Design review of a minibinder against Listeria innocua RuvA

The target is RuvA from Listeria innocua serovar 6a, a subunit of the Holliday junction branch migration complex. Its sequence is: MYDYIKGIVKTITPEYIVVETGQIGYQIITGNPFSFQRLEGTEAQVFLYQHVREDNISLFGFQSTEERYLFKKLLSVSGIGPKSALAIIASGDVVPLITAIESEDDVYLTKFPSVGKKTARQIILDLKGKLADVVASEIVYKAAENDIVTGLSPQLEEAVLALEALGYSTRELKKVIPKMAKENDLTSDAYIKLALRLMTK

The starting binder is a 68-residue design with four helices: SRRLRTHLRFISAYEEMGPEEREEFAEEIREYADENPDMRSLLNLVVFMRAGNERIIRLLIRALRDIL

Predicted complex (target, then binder):
């Protein structure tokens, strides 16, 4: 199964983009092809979901692994097909969608195309409490926008997520992360304790 | 510190609650943070708890108990 493609964004249509690598142009279906317009003619990495049917193979593309993960979770819900799942992801930011699912806001969910009240309730029933990895990764993306987590070990990254849950700012975390990174092979809770000691002096 | 002890108390209570109690408690935390601006970081905690990230929740409880 293909996990990602790296190549030149050659063509953008209303339904799909074409990424060329190895002299092959791959049609990749995306919920918002226009979002790739600034990348046209340049190299990009696109995360893939290969959808196999008896008479068709489709490649669905995402700009992040979080969007792909959420797509796969939505696709697992009875009554949601690939086009519906793409439309849900394409119409909003991932965080508001996850917040609505976790808070059982079915009214918010019915605003998406192809999502009626029954489907909204099914999404909540099937997915509430099962999106923890997406929420954690979204917080990491917010930290990475501020250059916090680039190159960190899994344990240190997990500790940074926990510290953000406690309300520590990007500025505070930037001050201690280099000192924490000097210690190799600590557990996540040991990194948390180290960081709190460094910040509470 | 008072802030960290408050976080530990809220996290520990939330972990022991059932789904219906958790929703009511999250609303209480939100109201508390609105009335206490120096505790607005609790709103981040509500996001994590509602997301059901039990691993992060347990890590926080463990680390905070060790230093408090």
């Amino acid at each position: 199964m293909y996990d990602y493609i790296k190549g030149i964004v050659k063509t953008i249509t209303p339904e799909y983009i074409v990424v060329e690598t190895g002299q092959i142009g791959y049609q990749i279906i995306t919920g918002n092809p226009f979002s790739f317009q600034r990348l046209e003619g340049t190299e990009a990495q696109v995360f893939l979901y290969q959808h196999v049917r008896e008479d068709n193979i489709s490649l669905f593309g995402f700009q992040s692994t979080e969007e792909r993960y959420l797509f796969k979770k939505l696709l697992s819900v009875s009554g949601i097909g690939p086009k519906s799942a793409l439309a849900i992801i394409a119409s909003g930011d991932v965080v508001p969608l996850i917040t609505a699912i976790e808070s059982e806001d079915d009214v918010y969910l019915t605003k998406f195309p192809s999502v009626g009240k029954k489907t909204a309730r099914q999404i909540i029933l099937d997915l509430k409490g099962k999106l923890a990895d997406v929420v954690a990764s979204e917080i990491v993306y917010k930290a990475a926008e501020n250059d916090i987590v680039t190159g960190l070990s899994p344990q240190l990254e997990e500790a940074v997520l926990a510290l953000e849950a406690l309300g520590y700012s990007t500025r505070e975390l930037k001050k201690v992360i280099p000192k924490m990174a000097k210690e190799n092979d600590l557990t996540s809770d040991a990194y948390i304790k180290l960081a709190l000691r460094l910040m509470t002096k | 510190s008072r802030r960290l002890r408050t976080h530990l108390r809220f996290i520990s209570a939330y972990e022991e609650m059932g789904p219906e109690e958790r929703e009511e408690f999250a609303e209480e935390i939100r109201e508390y943070a609105d009335e206490n601006p120096d505790m607005r970081s609790l709103l981040n905690l509500v996001v994590f708890m509602r997301a059901g990230n039990e691993r992060i929740i347990r890590l926080l409880i463990r680390a905070l108990r060790d230093i408090l």

The site is largely helical. Target residues A162, A165, L166, I192 and L196 offer a nonpolar surface, accompanied by charged E158, D189 and K193. The binder initially meets it with helix 4 and parts of helices 1 and 3. All structures and binding outcomes here come from computation, not measurement. Each candidate is made from, and compared with, the best design so far, called the baseline.

The effect of R to K at position 62 is a slight improvement in predicted binding. This helix 4 residue keeps its salt bridge to target D189 and now also packs against it, suggesting that the smaller cation fits more closely. The edit enters the baseline.

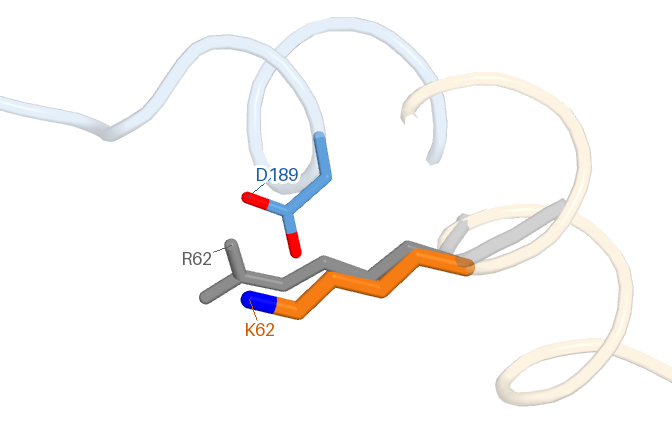
R to K at position 62 beside target D189, with the old side chain gray, the new one orange and the target residue blue. Each close-up shows one of several predicted models, with close polar atoms joined by dashes; only those that persist from model to model count as bonds in the text.

In summary, R to A at position 30 with I to L at position 67 is a neutral change in predicted binding. Position 30, in helix 2, loses a like-charge contact with target K128, while position 67, in helix 4, keeps target L196 but loses K193. Relief and loss may cancel, though the pose also shifts. The baseline stands.

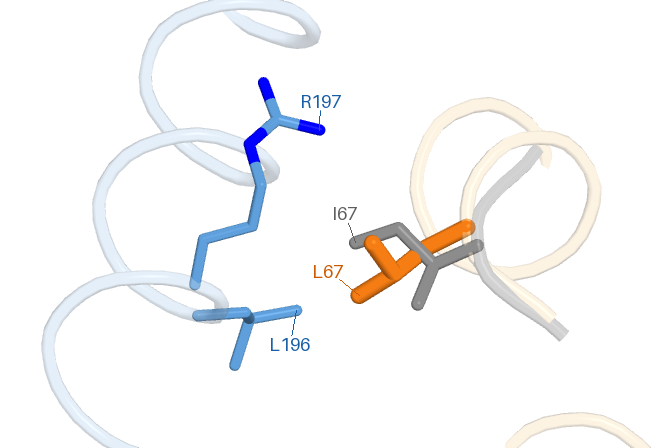
I to L at position 67, with target L196 and R197.

Next are D to R at position 34 and L to I at position 59, and the result is a tighter predicted binder. Position 34, in helix 2, gives up a faint touch on target S103, and position 59, in helix 4, still lies against target E158 and S188. Binder L4 and I56 gain packing on target L166 and E158, respectively. Neither edit can be credited alone, and both carry forward.

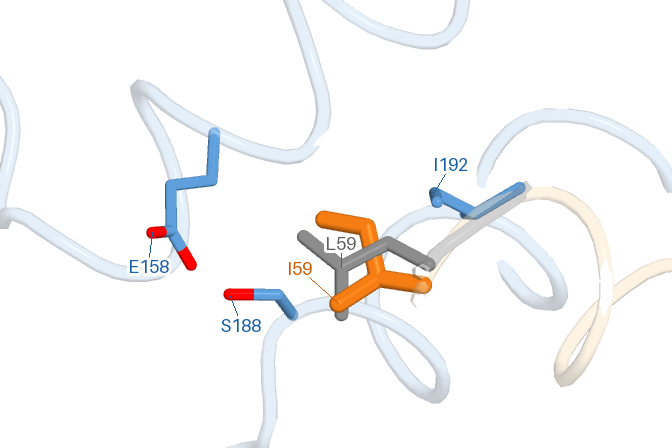
L to I at position 59, with target E158, S188 and I192.

Make the edit A to Y at position 51 and the candidate is predicted to bind just like the baseline. The ring reaches from helix 3 to target Y141, where alanine has no lasting partner, but the pose moves and binder F48 loses target E164. The edit is dropped.

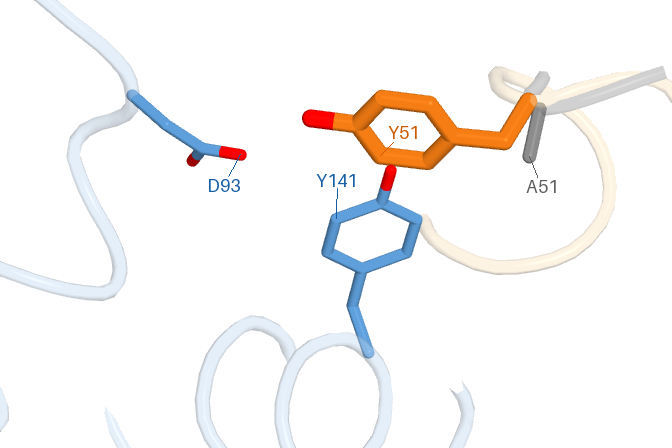
A to Y at position 51, with target D93 and Y141.

With N to L at position 53, the binder is expected to hold the target much as before. This previously unengaged loop position finds a nonpolar partner in target V140, while binder I67 loses target L196. The baseline is unchanged.

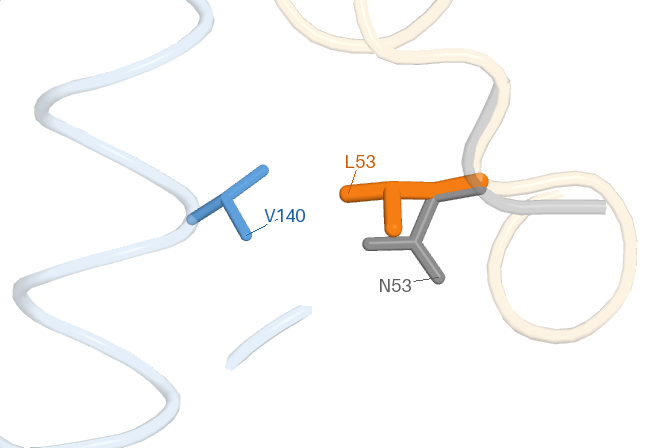
N to L at position 53, with target V140.

R to K at position 40 with A to S at position 51 leaves predicted engagement comparable to the baseline. Both helix 3 positions go from little or no contact to polar pairings, K40 in a salt bridge with target D105 and S51 in a hydrogen bond with target Y141. Binder R3, however, loses its hydrogen bonds to target L166 and Y168, possibly offsetting them. Neither edit is kept.

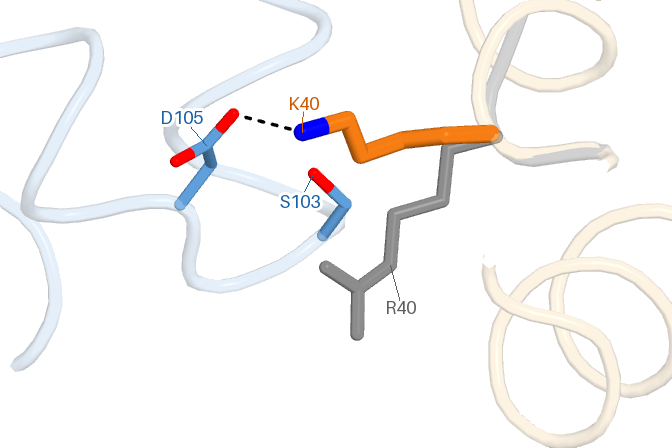
R to K at position 40, with target S103 and D105.

Taken together, S to P at position 41, L to G at position 43 and I to L at position 59 are a predicted setback. P41 rests on target G167, which serine only grazes, position 43 remains marginal, and L59 keeps target E158 and S188. Binder R3 and L4 lose target L166. Proline and glycine may destabilize helix 3, but this candidate isolates neither. It is set aside.

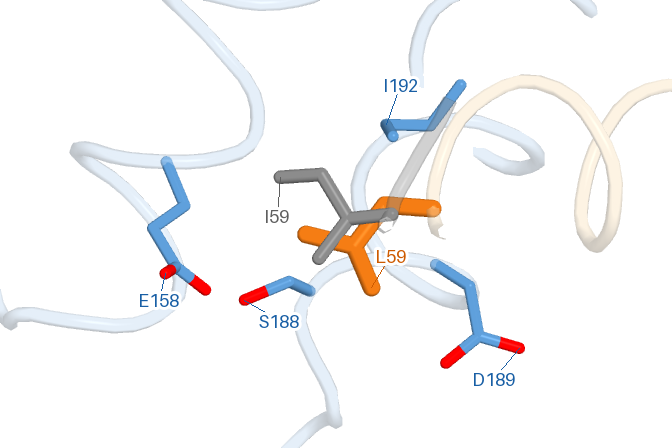
I to L at position 59, with target E158, S188, D189 and I192.

The edit under review is R to M at position 30, and the modelled binding is as tight as the baseline's. Methionine touches target S103, whereas the baseline arginine has no steady partner, but binder L4 loses target L166 and binder F48 loses target E164. Arginine stays.

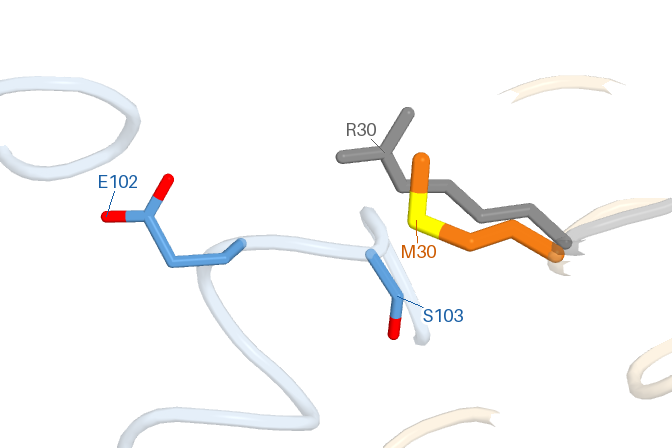
R to M at position 30, with target E102 and S103.

Apply A to I at position 26, L to G at position 43 and N to H at position 53, and the design ends up a stronger predicted binder. None of the new residues, in helix 2, helix 3 and the following loop, holds a target contact, and the old L43 only brushes target V135. Binder F48 gains target L161, so the benefit may be indirect, but the contacts do not identify its source. All three edits join the baseline.

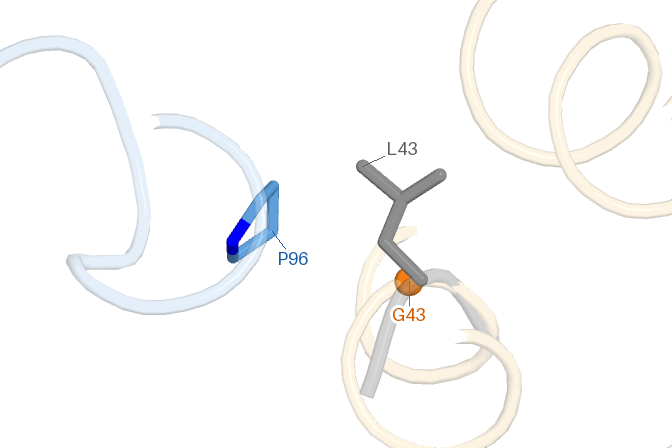
L to G at position 43, with target P96.

With F to Y at position 48 and K to H at position 62, the binder is predicted to bind less avidly. Y48 retains target L161, E164 and A165, adds V140, and hydrogen bonds to L161 and E164. H62 trades the salt bridge and packing with target D189 for a hydrogen bond. Either the lost charge pair or the cost of burying a hydroxyl could be responsible. Both edits are dropped.

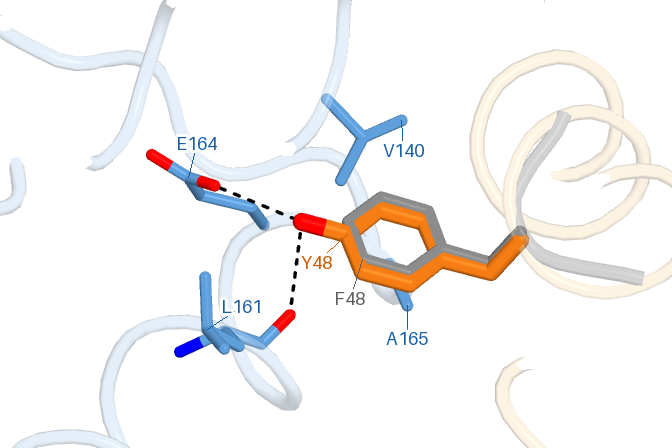
F to Y at position 48, with target V140, L161, E164 and A165.

The effect of N to Y at position 44 is slightly reduced predicted engagement. The ring, on helix 3, keeps target A165 and G167 and adds V95, P96 and T99, but forfeits asparagine's hydrogen bond to the target E164 backbone. That bond appears to be worth more than the extra packing. Asparagine stays.

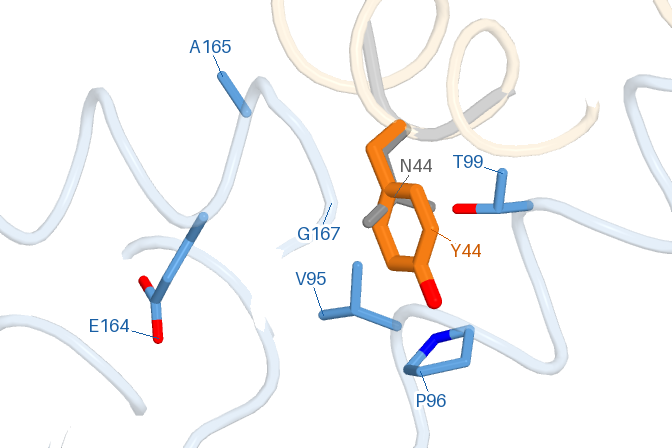
N to Y at position 44, with target V95, P96, T99, E164, A165 and G167.

On its own, I to L at position 59 amounts to a neutral change in the prediction. Leucine keeps target E158 and S188 but loses D189 and I192 as the pose shifts. Either isomer seems to serve, which suggests that the earlier outcomes involving this position owe more to the accompanying edits. The baseline keeps isoleucine.

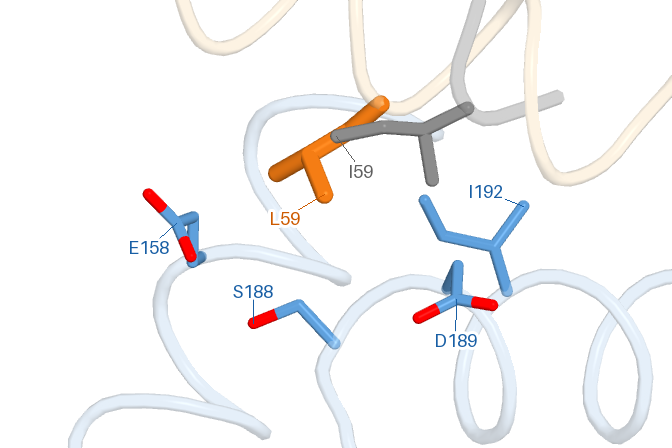
I to L at position 59, with target E158, S188, D189 and I192.

Here the edit is R to Y at position 30, and the candidate is computed to bind as tightly as the baseline. Tyrosine reaches target T99 where arginine is unengaged, while binder I59 loses target I192. The edit is not retained.

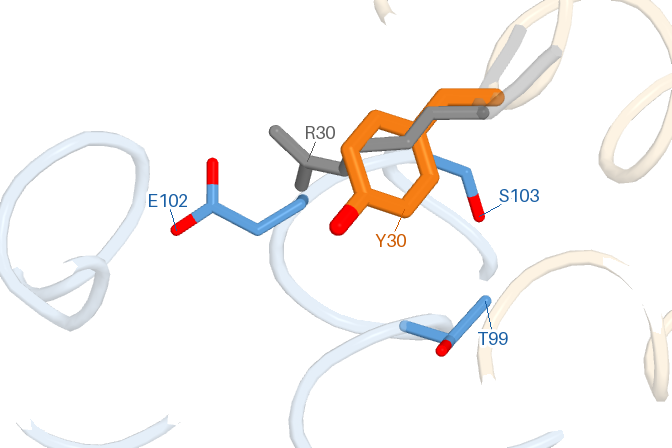
R to Y at position 30, with target T99, E102 and S103.

Introduce R to Q at position 40 and V to Y at position 47, and predicted binding ends up level with the baseline. Position 40 is free of the target either way, and position 47, in helix 3, loses target V95. In a shifted pose, binder R34 meets target F34, Q37 and R38, which may compensate. The baseline stands.

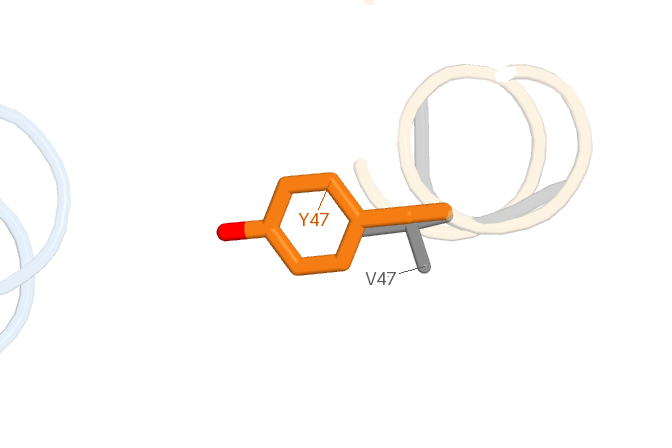
V to Y at position 47, with no target residue near enough to draw.

With I to L at position 11 and R to A at position 30, the binder is expected to bind slightly more avidly. Position 11, in helix 1, stays clear of the target, and A30, replacing an unengaged arginine, only skims target S103. The pose shifts and binder R34 gains a hydrogen bond to that serine's backbone. The contacts do not show which edit helps, and both are adopted.

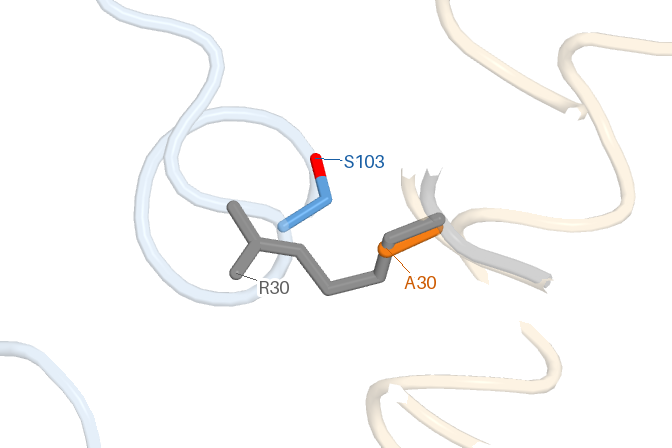
R to A at position 30, with target S103.

The verdict on F to M at position 48 with A to Q at position 63 is a large predicted setback. Methionine keeps target A165 but loses the ring's contacts with L161 and E164. Q63, in helix 4, hydrogen bonds to target D189 and presses on I192 and K193, where alanine sits against D189 and I192. Binder L45 loses its backbone bond to target A165, and binder R55 its packing on target E158. Lost aromatic coverage, crowding at position 63 or both could explain this. Neither edit is kept.

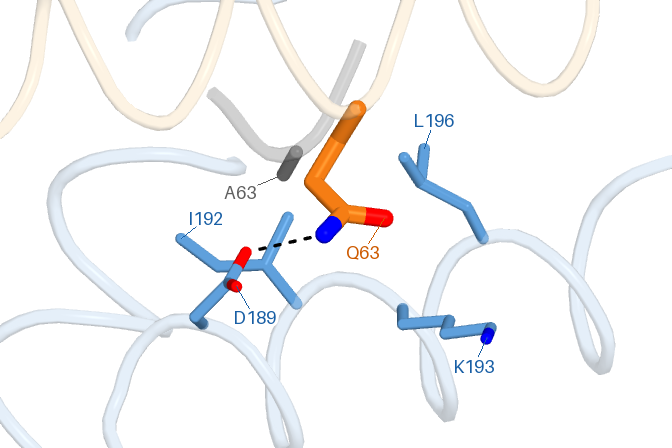
A to Q at position 63, with target D189, I192, K193 and L196.

Attention turns to H to M at position 53, which gives a predicted binder as tight as the baseline. Methionine finds target A136 where histidine has no regular partner, but binder R34, L45 and I67 each lose a contact. As with leucine, a nonpolar contact from this loop brings no net gain. Histidine stays.

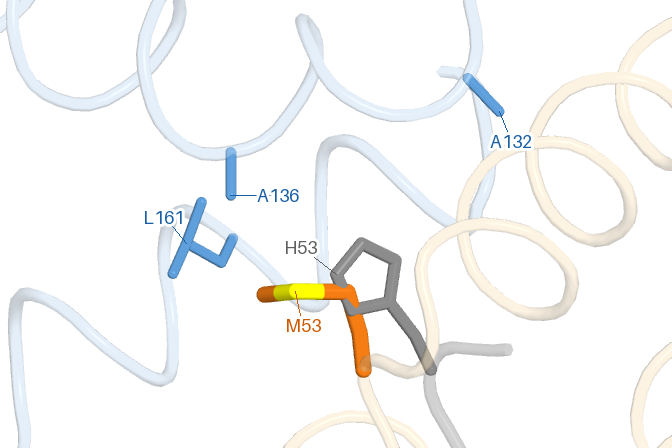
H to M at position 53, with target A132, A136 and L161.

Change V to R at position 46 and the result is a weaker predicted binder. Valine, in helix 3, hardly reaches target E102. Arginine bonds to that residue's backbone and lies against target S103, but brings its charge close to target K128. Repulsion may contribute, as may the packing lost by binder L4 and I67. The edit is dropped.

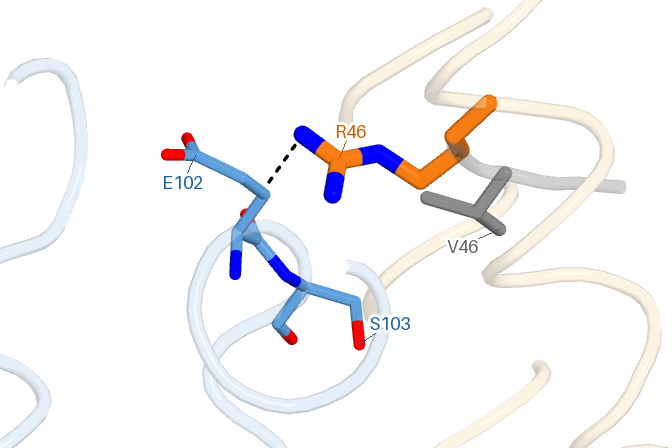
V to R at position 46, with target E102 and S103.

With E to D at position 54, I to L at position 59 and K to R at position 62, all in helix 4, the binder is expected to bind as before. Position 54 remains unengaged, L59 loses target I192, and R62 keeps the salt bridge to target D189 without lysine's packing. New contacts from binder R50 and A51 to target A132 may balance this. The baseline holds.

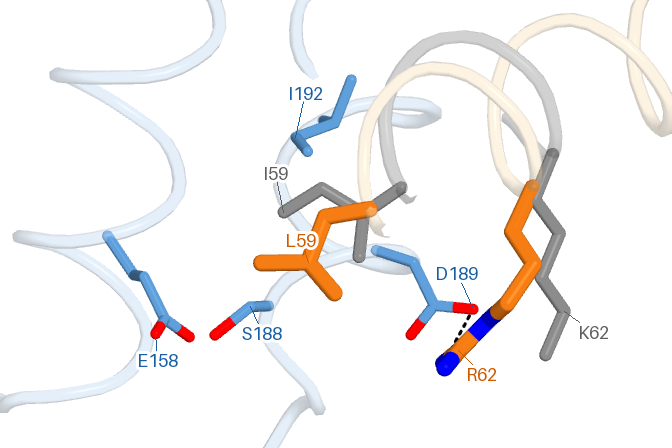
I to L at position 59 and K to R at position 62, with target E158, S188, D189 and I192.

The best design is therefore this baseline, carrying L11, I26, A30, R34, G43, H53, I59 and K62. It is predicted to bind far better than the start, with moderate confidence in the modelled interface. Its sequence is: SRRLRTHLRFLSAYEEMGPEEREEFIEEIAEYARENPDMRSLGNLVVFMRAGHERIIRILIKALRDIL

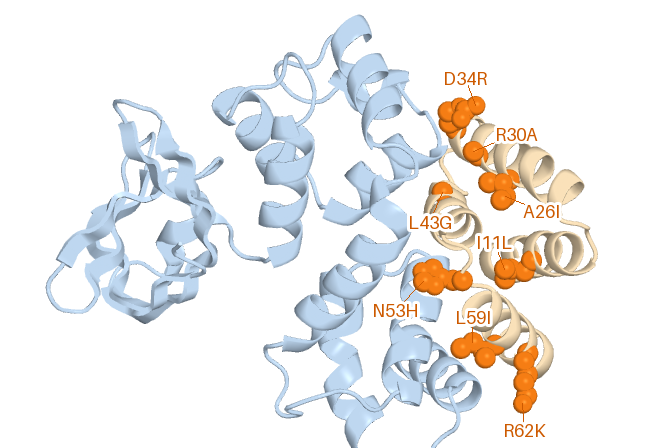
The final complex, with the target pale blue, the binder pale orange and side chains that differ from the start as orange spheres.

The predictions favor a nonpolar binder face edged with complementary charges. On helix 4, I56, I59, L60, a small A63 and I67 cover target L161, A162, L166, I192 and L196, with leucine also tolerated at position 59. Binder R55, K62 and D66 pair with target E158, D189 and K193, respectively, and lysine has a slight edge over arginine at position 62 when tested alone. On helix 3, they favor phenylalanine at position 48, over target L161, E164 and A165, and asparagine at position 44 to bond with the target backbone. On helix 1, R3, L4 and H7 hold the area around target L166.

The predictions argue against arginine at binder position 46 and, mildly, tyrosine at position 44. Proline at 41, tyrosine or methionine at 48, histidine at 62 and glutamine at 63 also deserve caution, though each appears only in combination. Added contacts from positions 30, 40, 51 and 53 generally bring no predicted benefit, while some favored edit sets scarcely touch the target, so an edit is best judged by its effect on the whole interface.